# Designing a minibinder for a Rhizobium meliloti response regulator

The target was a response regulator transcription factor from Rhizobium meliloti.

Target sequence: MQRECPLSRRELSIVHLMSLGMTAKEIARETATSPNTVSSHIVTAKLKAGGKMTATGLVATALREGWIQ

Starting binder: SSSKMGIVIFVKEPKEVVEELQEKVGAELISEEDGQYELMSPKNILIIVKELESEEEAEKFKVPEGYDFEKLILDEEDAEEILEDLLEYLEQ

Predicted structure:
């Protein structure tokens, strides 16, 4: 069963860009922020998604749960 | 082996974040030394709040043994939004 998406809109947009194969630097440029800001959003997203996981695990979880397409 | 979870937050003004953690999460301040604040959440997550001096020093930060740590840098960009997302996690 799919769980309800716990991610904010900002977290989802970053995870979506990750799923397109973008690096933190590319995402930062796309969102007009810094790589540190992107990294921090990824951390809060990972925590809300279930805790201990890699960035790849976060994307895989989001796809598996249907939070992103 | 089991490891405990930790979160370290680098921010320009640590006391404001410490107060939010105490008020909204119910985290207990267990140590305050050399600009480093250590709190324990009701879920037994160790939270360290430290003044951001430089990104290089934040990258070199030595986490306590026995913990898996996530590191957050709350500089000027999105800092309030990132903190809100973290608090949402910690409050649950």
């Amino acid at each position: 069963m799919q769980r309800e998406c716990p991610l904010s809109r900002r977290e989802l947009s970053i995870v979506h860009l990750m799923s397109l194969g973008m690096t933190a630097k590319e995402i930062a440029r796309e969102t007009a922020t810094s790589p540190n800001t992107v990294s921090s959003h990824i951390v809060t997203a990972k925590l809300k998604a279930g805790g201990k996981m890699t960035a790849t695990g976060l994307v895989a979880t989001a796809l598996r749960e249907g939070w992103i397409q | 082996s089991s490891s405990k979870m930790g979160i370290v937050i680098f921010v320009k003004e640590p006391k404001e974040v410490v107060e939010e953690l105490q008020e909204k999460v119910g985290a207990e301040l267990i140590s305050e030394e050399d600009g480093q604040y250590e709190l324990m959440s009701p879920k037994n997550i160790l939270i360290i709040v430290k003044e951001l001096e430089s990104e290089e020093e934040a990258e070199k930060f030595k986490v306590p043994e026995g913990y898996d740590f996530e590191k957050l840098i709350l500089d000027e960009e999105d800092a309030e939004e990132i903190l809100e997302d973290l608090l949402e996690y910690l409050e649950q």

All structures and binding effects were computed, not measured, and may be mistaken.

## The binder's helix 3 and strand 5

The first variant was E70I/I82L/D85Y/L86Y. Binder Glu70 and Asp85 had formed salt bridges with target Lys46 and Lys48, while binder Ile82 lay against target Ser40 and His41. The model suggested that affinity fell far below that of the starting design, the incumbent. No reliable complex emerged; two bulky tyrosines may have crowded the helix face.

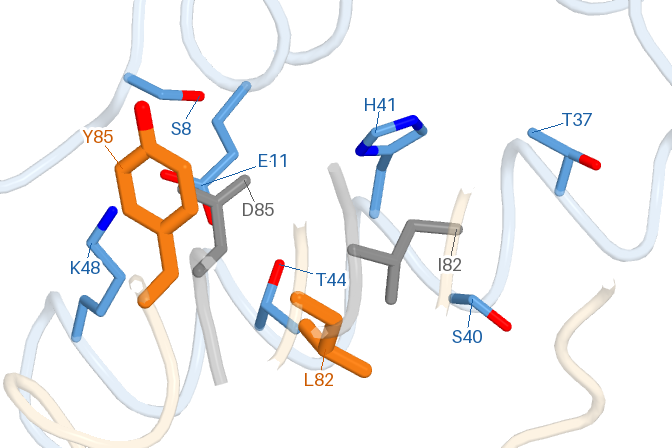
D85Y/I82L overlaid on the incumbent's pose near target His41 and Lys48, with old side chains gray, new ones orange and target residues blue. The close-ups each come from a single predicted structure, whose polar contacts are dashed; the text goes by what most predictions agree on, which may be fewer bonds.

In E55L/E70Q/D78L/D85E, the replaced residues had bonded to target Asn36, Lys46, Arg10 and Lys48, respectively. The prediction was that binding weakened. Of those links only the Lys48 bridge survived, so the loss of polar partners was a likely cause.

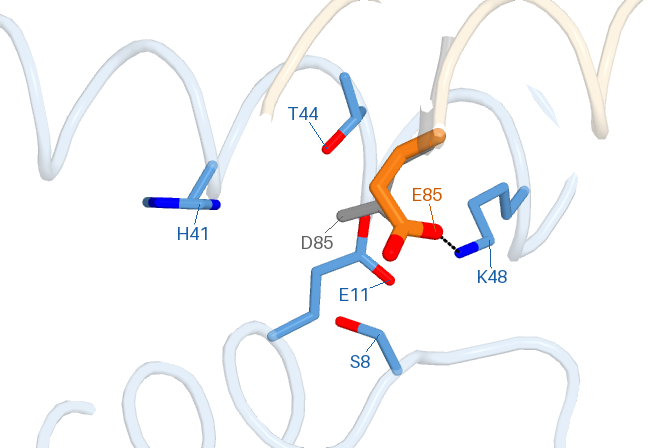
D85E beside target Glu11, Thr44 and Lys48.

I7R/E55Q/L72F/E77P altered binder Leu72, which had rested on target Ser40 and Val43, and binder Glu77, hydrogen-bonded to target Ser34 and Thr37. With these swapped in, the binder ended up far weaker in the model. Its placement was uncertain, but proline lacks a backbone NH and may have disrupted the bond to Thr37.

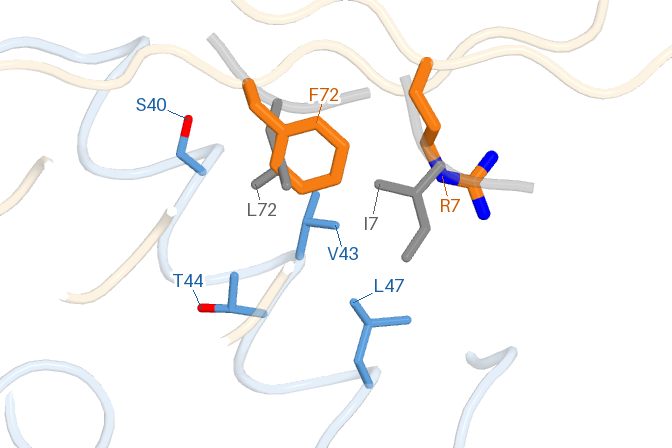
L72F/I7R near target Ser40, Val43 and Leu47.

## The rim near target Lys52 and Ser34

S3K/D68I/L72G/D75E replaced that same leucine, along with binder Asp68, the salt-bridge partner of target Lys52. Against the incumbent, this variant was predicted to bind far more weakly. Binder Lys3 gained a backbone hydrogen bond to target Lys52, and binder Glu75 reached target Ser34 and Asn36. The glycine, however, only grazed target Ser40, suggesting that rim bonds could not repay lost central packing.

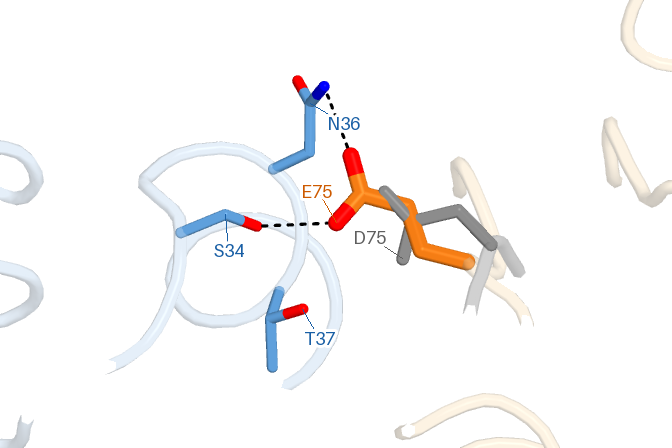
D75E beside target Ser34, Asn36 and Thr37.

M5L/D68S/K71D/E88A changed binder Met5, which had touched target Leu47, and the acids at 68 and 88, paired with target Lys52 and Lys48. Following these substitutions, the target was expected to be bound less well. Binder Leu5 contacted target Leu47 and Lys52, but both salt bridges vanished, probably outweighing the added packing.

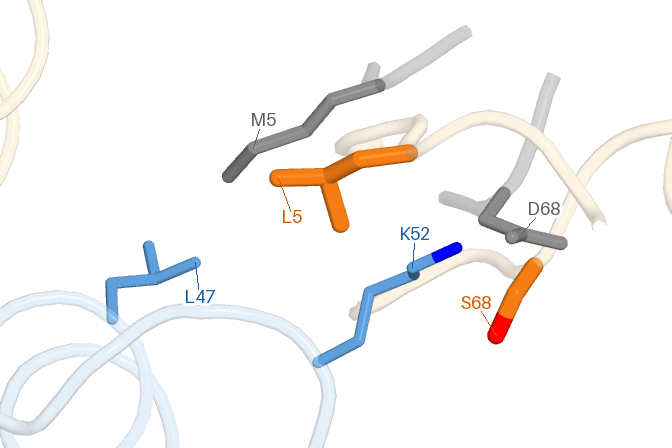
M5L/D68S near target Leu47 and Lys52.

K71E/I73M/E77Y/D85E included binder Ile73, whose backbone had bonded to target Ser40, and binder Glu77, bonded to target Ser34 and Thr37. On the computed evidence, this variant may well have bound about as tightly as the incumbent, which stayed. Binder Met73 and Tyr77 kept the backbone bonds to target Ser40 and Thr37, and the ring lay along target Thr33 and Ser34. Contacts made through the backbone could explain this tolerance.

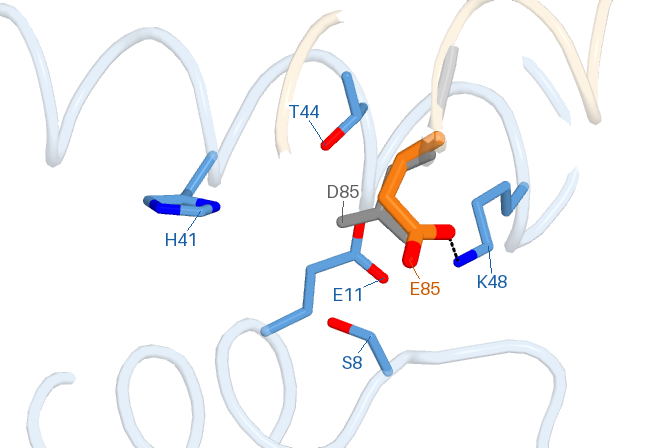
D85E with target Ser8, Glu11 and Lys48.

## The target helix bearing Val43 and Lys48

E70Y/L72W/E77P/E81D replaced binder Glu70 and Leu72, both against target Val43, and shortened binder Glu81, which had touched target Arg10 and His41. The model suggested much lower affinity. It offered no dependable arrangement; two large rings may have overfilled the space around Val43, and the proline was again suspect.

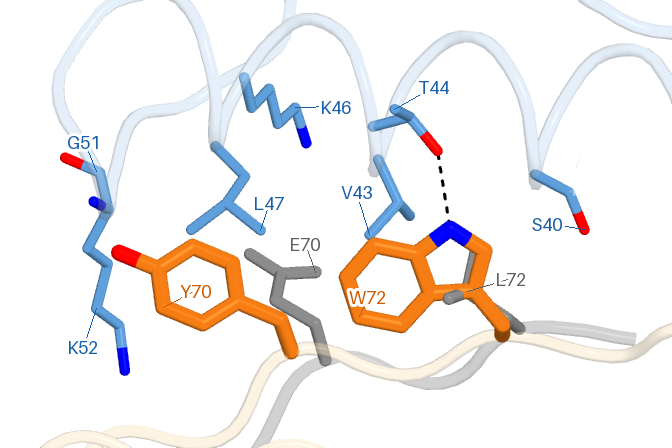
L72W/E70Y near target Ser40, Val43 and Lys46.

In E70A/E81D/L86D/E88R, binder Glu70 and Glu88 had paired with target Lys46 and Lys48, while binder Leu86 had skimmed target Thr44 and Leu47. Binding was predicted to weaken greatly. The new contacts could not be trusted, but the substitutions removed two acidic partners and plausibly set a repelling arginine beside Lys48.

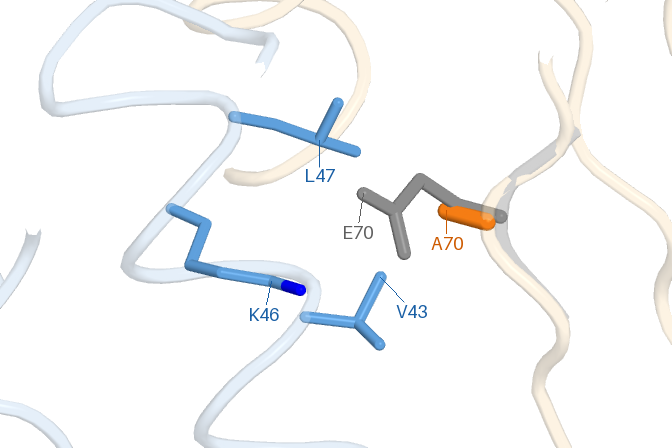
E70A overlaid on the incumbent's pose near target Val43 and Lys46.

V8L/K71E/D85N/L87F changed only one substantial contact: binder Asp85, which had bridged to target Lys48 while sitting close to the similarly charged target Glu11. With these swapped in, the design ended up a stronger predicted binder and became the incumbent, carrying all four substitutions forward. Binder Asn85 hydrogen-bonded to both target residues, and the bridge to target Arg10 passed from binder Asp78 to Glu81. A neutral amide can donate and accept hydrogen bonds, so it probably suited a site between opposite charges, although its effect was not isolated.

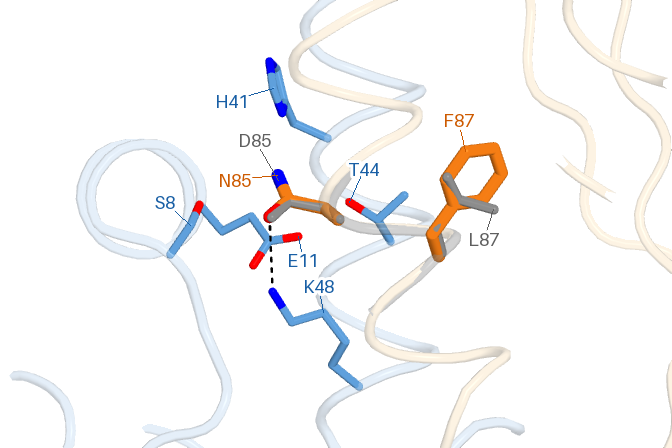
D85N/L87F with target Glu11, Thr44 and Lys48.

## The binder's strand 5 and its flanking helices

E55Y/I73L/L74E/E88M altered binder Glu55 and Ile73, both at target Asn36, binder Leu74, near target Ser40, and binder Glu88, paired with target Lys48. Against the new incumbent, the variant was computed to bind far more weakly. The tyrosine still bonded to Asn36, but binder Leu73 no longer packed there and the salt bridge disappeared. Both losses may have contributed.

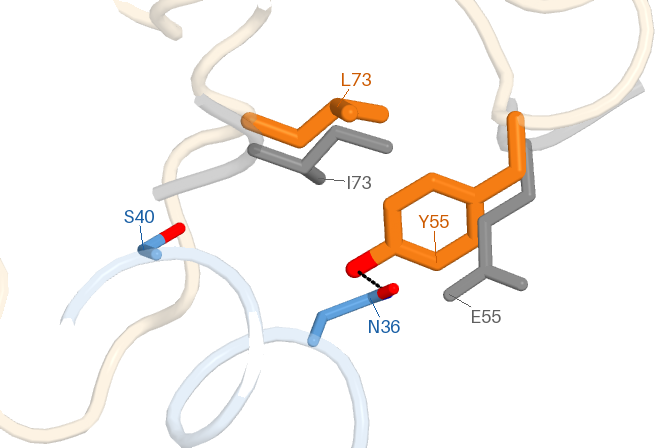
I73L/E55Y beside target Asn36 and Ser40.

S3A/E71K/L72D/E88G replaced binder Leu72, over target Val43, and binder Glu88, opposite target Lys48. Following these substitutions, the target was expected to be held far less well. No convincing binding mode appeared. Placing aspartate's charge against a nonpolar valine was a plausible cost.

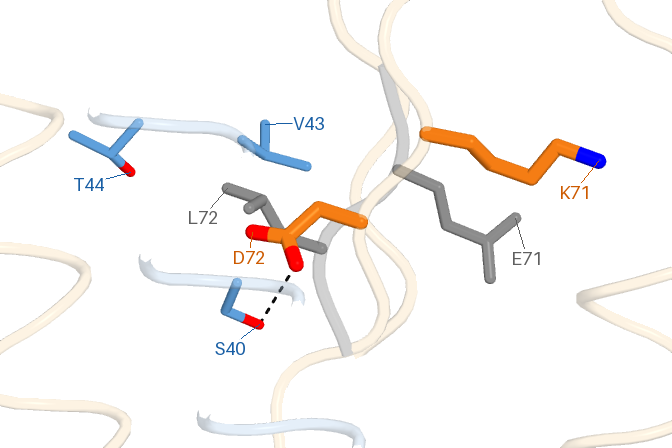
L72D/E71K near target Ser40, Val43 and Thr44.

In S3N/L72M/Y89F/E91N, binder Leu72 had covered target Ser40 and Val43, and binder Tyr89 target Leu47 and Lys48; the other two had made little or no contact. Judged by the model, this variant may well have bound more tightly, and it became the incumbent with all four substitutions. Binder Met72 and Phe89 kept the same partners, so the contacts did not explain the gain. Flexible methionine or the less polar ring perhaps fitted better.

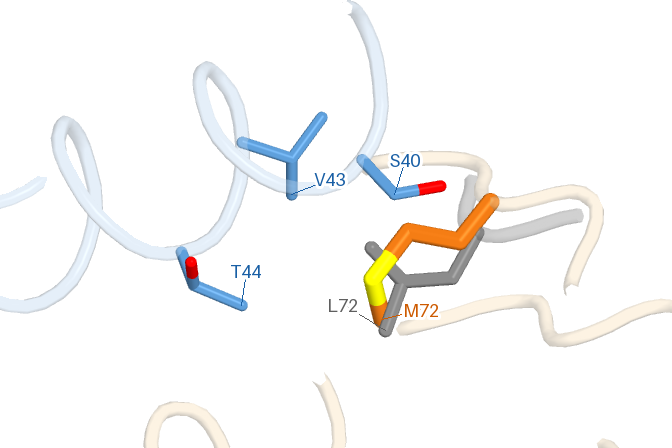
L72M against target Ser40, Val43 and Thr44.

## The surface from target Asn36 to Lys48

E71D/L74R/L86I/F89N changed three lightly contacting binder residues and Phe89, which had leaned on target Leu47 and Lys48. The model suggested that affinity dropped far below the incumbent's. It could not place the binder reliably. Asparagine offered little nonpolar surface for Leu47, and arginine may have disturbed the binder's strand.

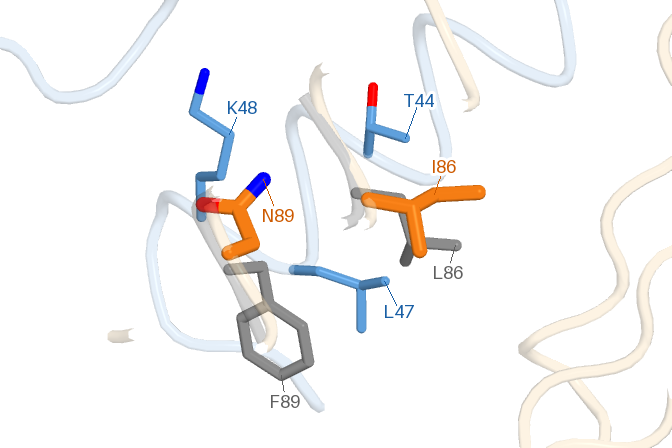
F89N/L86I overlaid on the incumbent's pose near target Leu47 and Lys48.

M72A/D75S/N85D/F89L replaced residues that had contacted target Val43, Ser34, Glu11 and Leu47, respectively. The prediction was a large loss of binding. Binder Leu89 still packed, but Ala72 fell short of target Val43, the serine lost the Ser34 bond, and the aspartate again faced Glu11. Reduced packing and renewed repulsion were likely contributors.

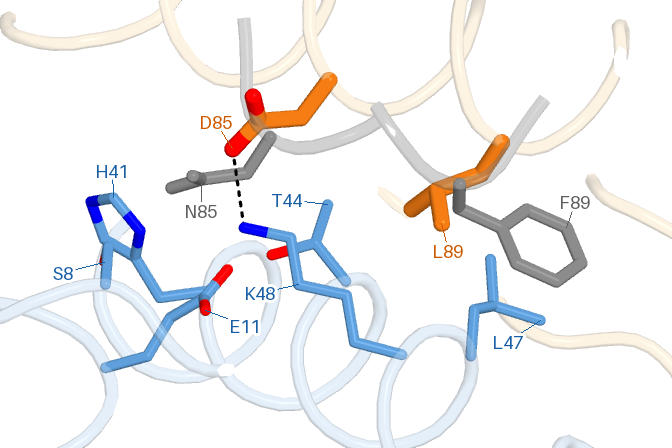
N85D/F89L near target Glu11, Leu47 and Lys48.

E71D/I73Q/D75E/L86I involved binder Ile73, which had engaged target Asn36 and Ser40, and binder Asp75, bonded to target Ser34. With these swapped in, the modelled binder ended up much weaker. Binder Gln73 and Glu75 only brushed target Asn36, and both hydrogen bonds were gone. Binder Met72 also lost its packing against target Ser40, suggesting that the strand had loosened from the target.

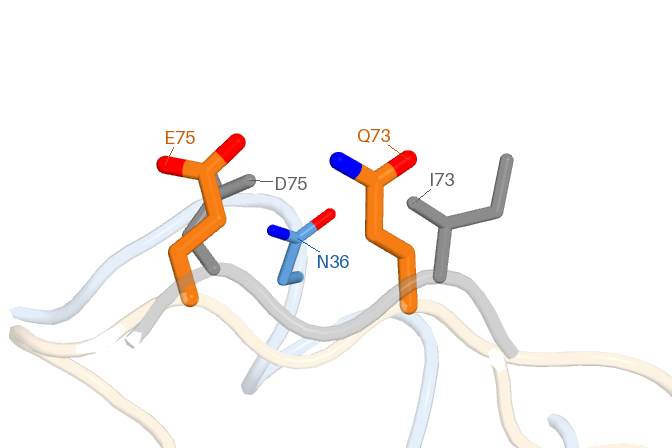
D75E/I73Q near target Asn36, with the incumbent overlaid on the variant's pose.

In M72E/E81R/I82L/L86Y, binder Met72 had covered target Val43, binder Glu81 had bridged to target Arg10, and binder Ile82 had touched target Thr37, Ser40 and His41. Against the incumbent, predicted binding was far weaker. No credible complex formed. A charge against valine and an arginine facing another arginine were both plausible penalties.

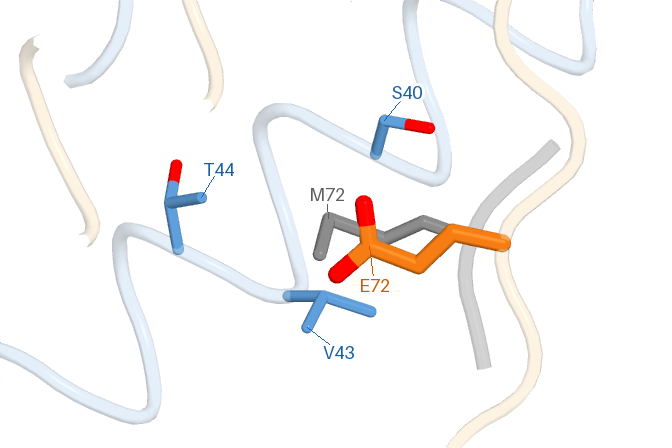
M72E overlaid on the incumbent's pose near target Ser40 and Val43.

## The binder's periphery and helix 3

S2N/E55A/L74P/L86S replaced binder Glu55, hydrogen-bonded to target Asn36, and three residues with only glancing contacts. Following these substitutions, the target was expected to be bound much less well. That bond disappeared, as did packing by binder Ile73 on target Asn36 and binder Ile82 on target Thr37. Proline suits strands poorly, and the two leucines may have supported the binder's fold.

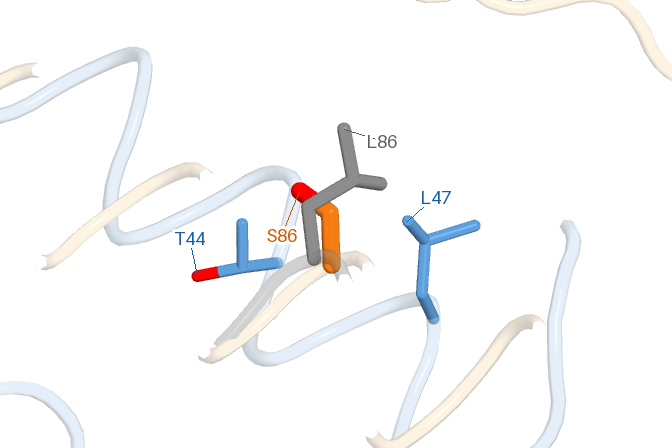
L86S near target Thr44 and Leu47.

S2N/E28K/E76K/N85S changed three largely uninvolved binder residues and Asn85, which had bonded to target Glu11 and Lys48. As modelled, this variant may well have bound about as tightly as the incumbent, which was retained. Binder Ser85 kept both hydrogen bonds, suggesting that a hydroxyl could stand in for the amide.

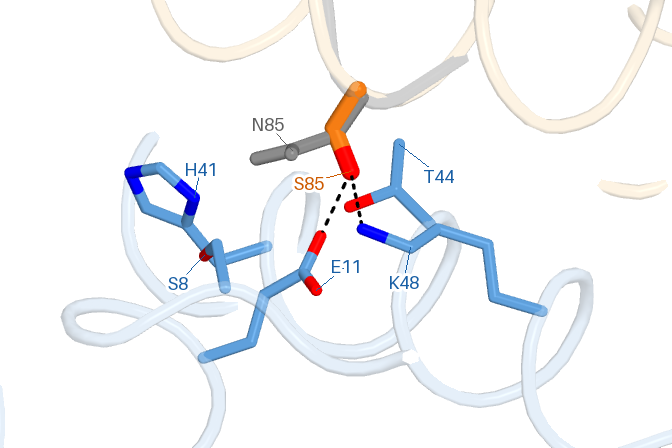
N85S beside target Glu11, Thr44 and Lys48.

## What the target favored

The best design combined V8L/K71E/D85N/L87F with S3N/L72M/Y89F/E91N. It was predicted to bind far better than the start, with a confidently modelled interface.

Final binder: SSNKMGILIFVKEPKEVVEELQEKVGAELISEEDGQYELMSPKNILIIVKELESEEEAEKFKVPEGYDFEEMILDEEDAEEILENLFEFLNQ

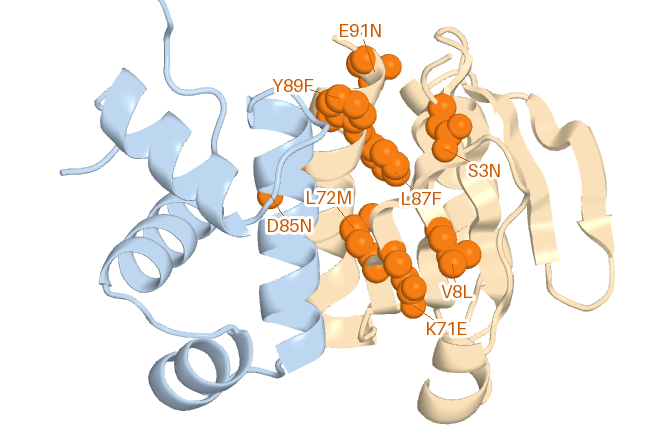
The whole final complex, with the target pale blue, the binder pale orange and side chains that differ from the start as orange spheres.

The predictions favored a nonpolar center: a medium-sized, flexible side chain at binder position 72 against target Ser40 and Val43, isoleucine at 82 against target His41, and binder Met5 and Phe89 over target Leu47. Isoleucine or methionine suited binder position 73, whose backbone bonded to target Ser40. At binder position 85, neutral asparagine or serine could engage both target Glu11 and Lys48.

Around this center, the predictions favored acids at binder positions 70, 81 and 88, facing target Lys46, Arg10 and Lys48, and hydrogen bonds from binder positions 55, 75 and 78 to target Asn36, Ser34 and Thr37. Because substitutions always came in groups, these preferences remained inferences. The features to avoid appeared to be tiny, charged or aromatic residues at binder position 72, an acid at 85, proline at 74 or 77, loss of the leucines at 74 and 86, and removal of the surrounding salt bridges.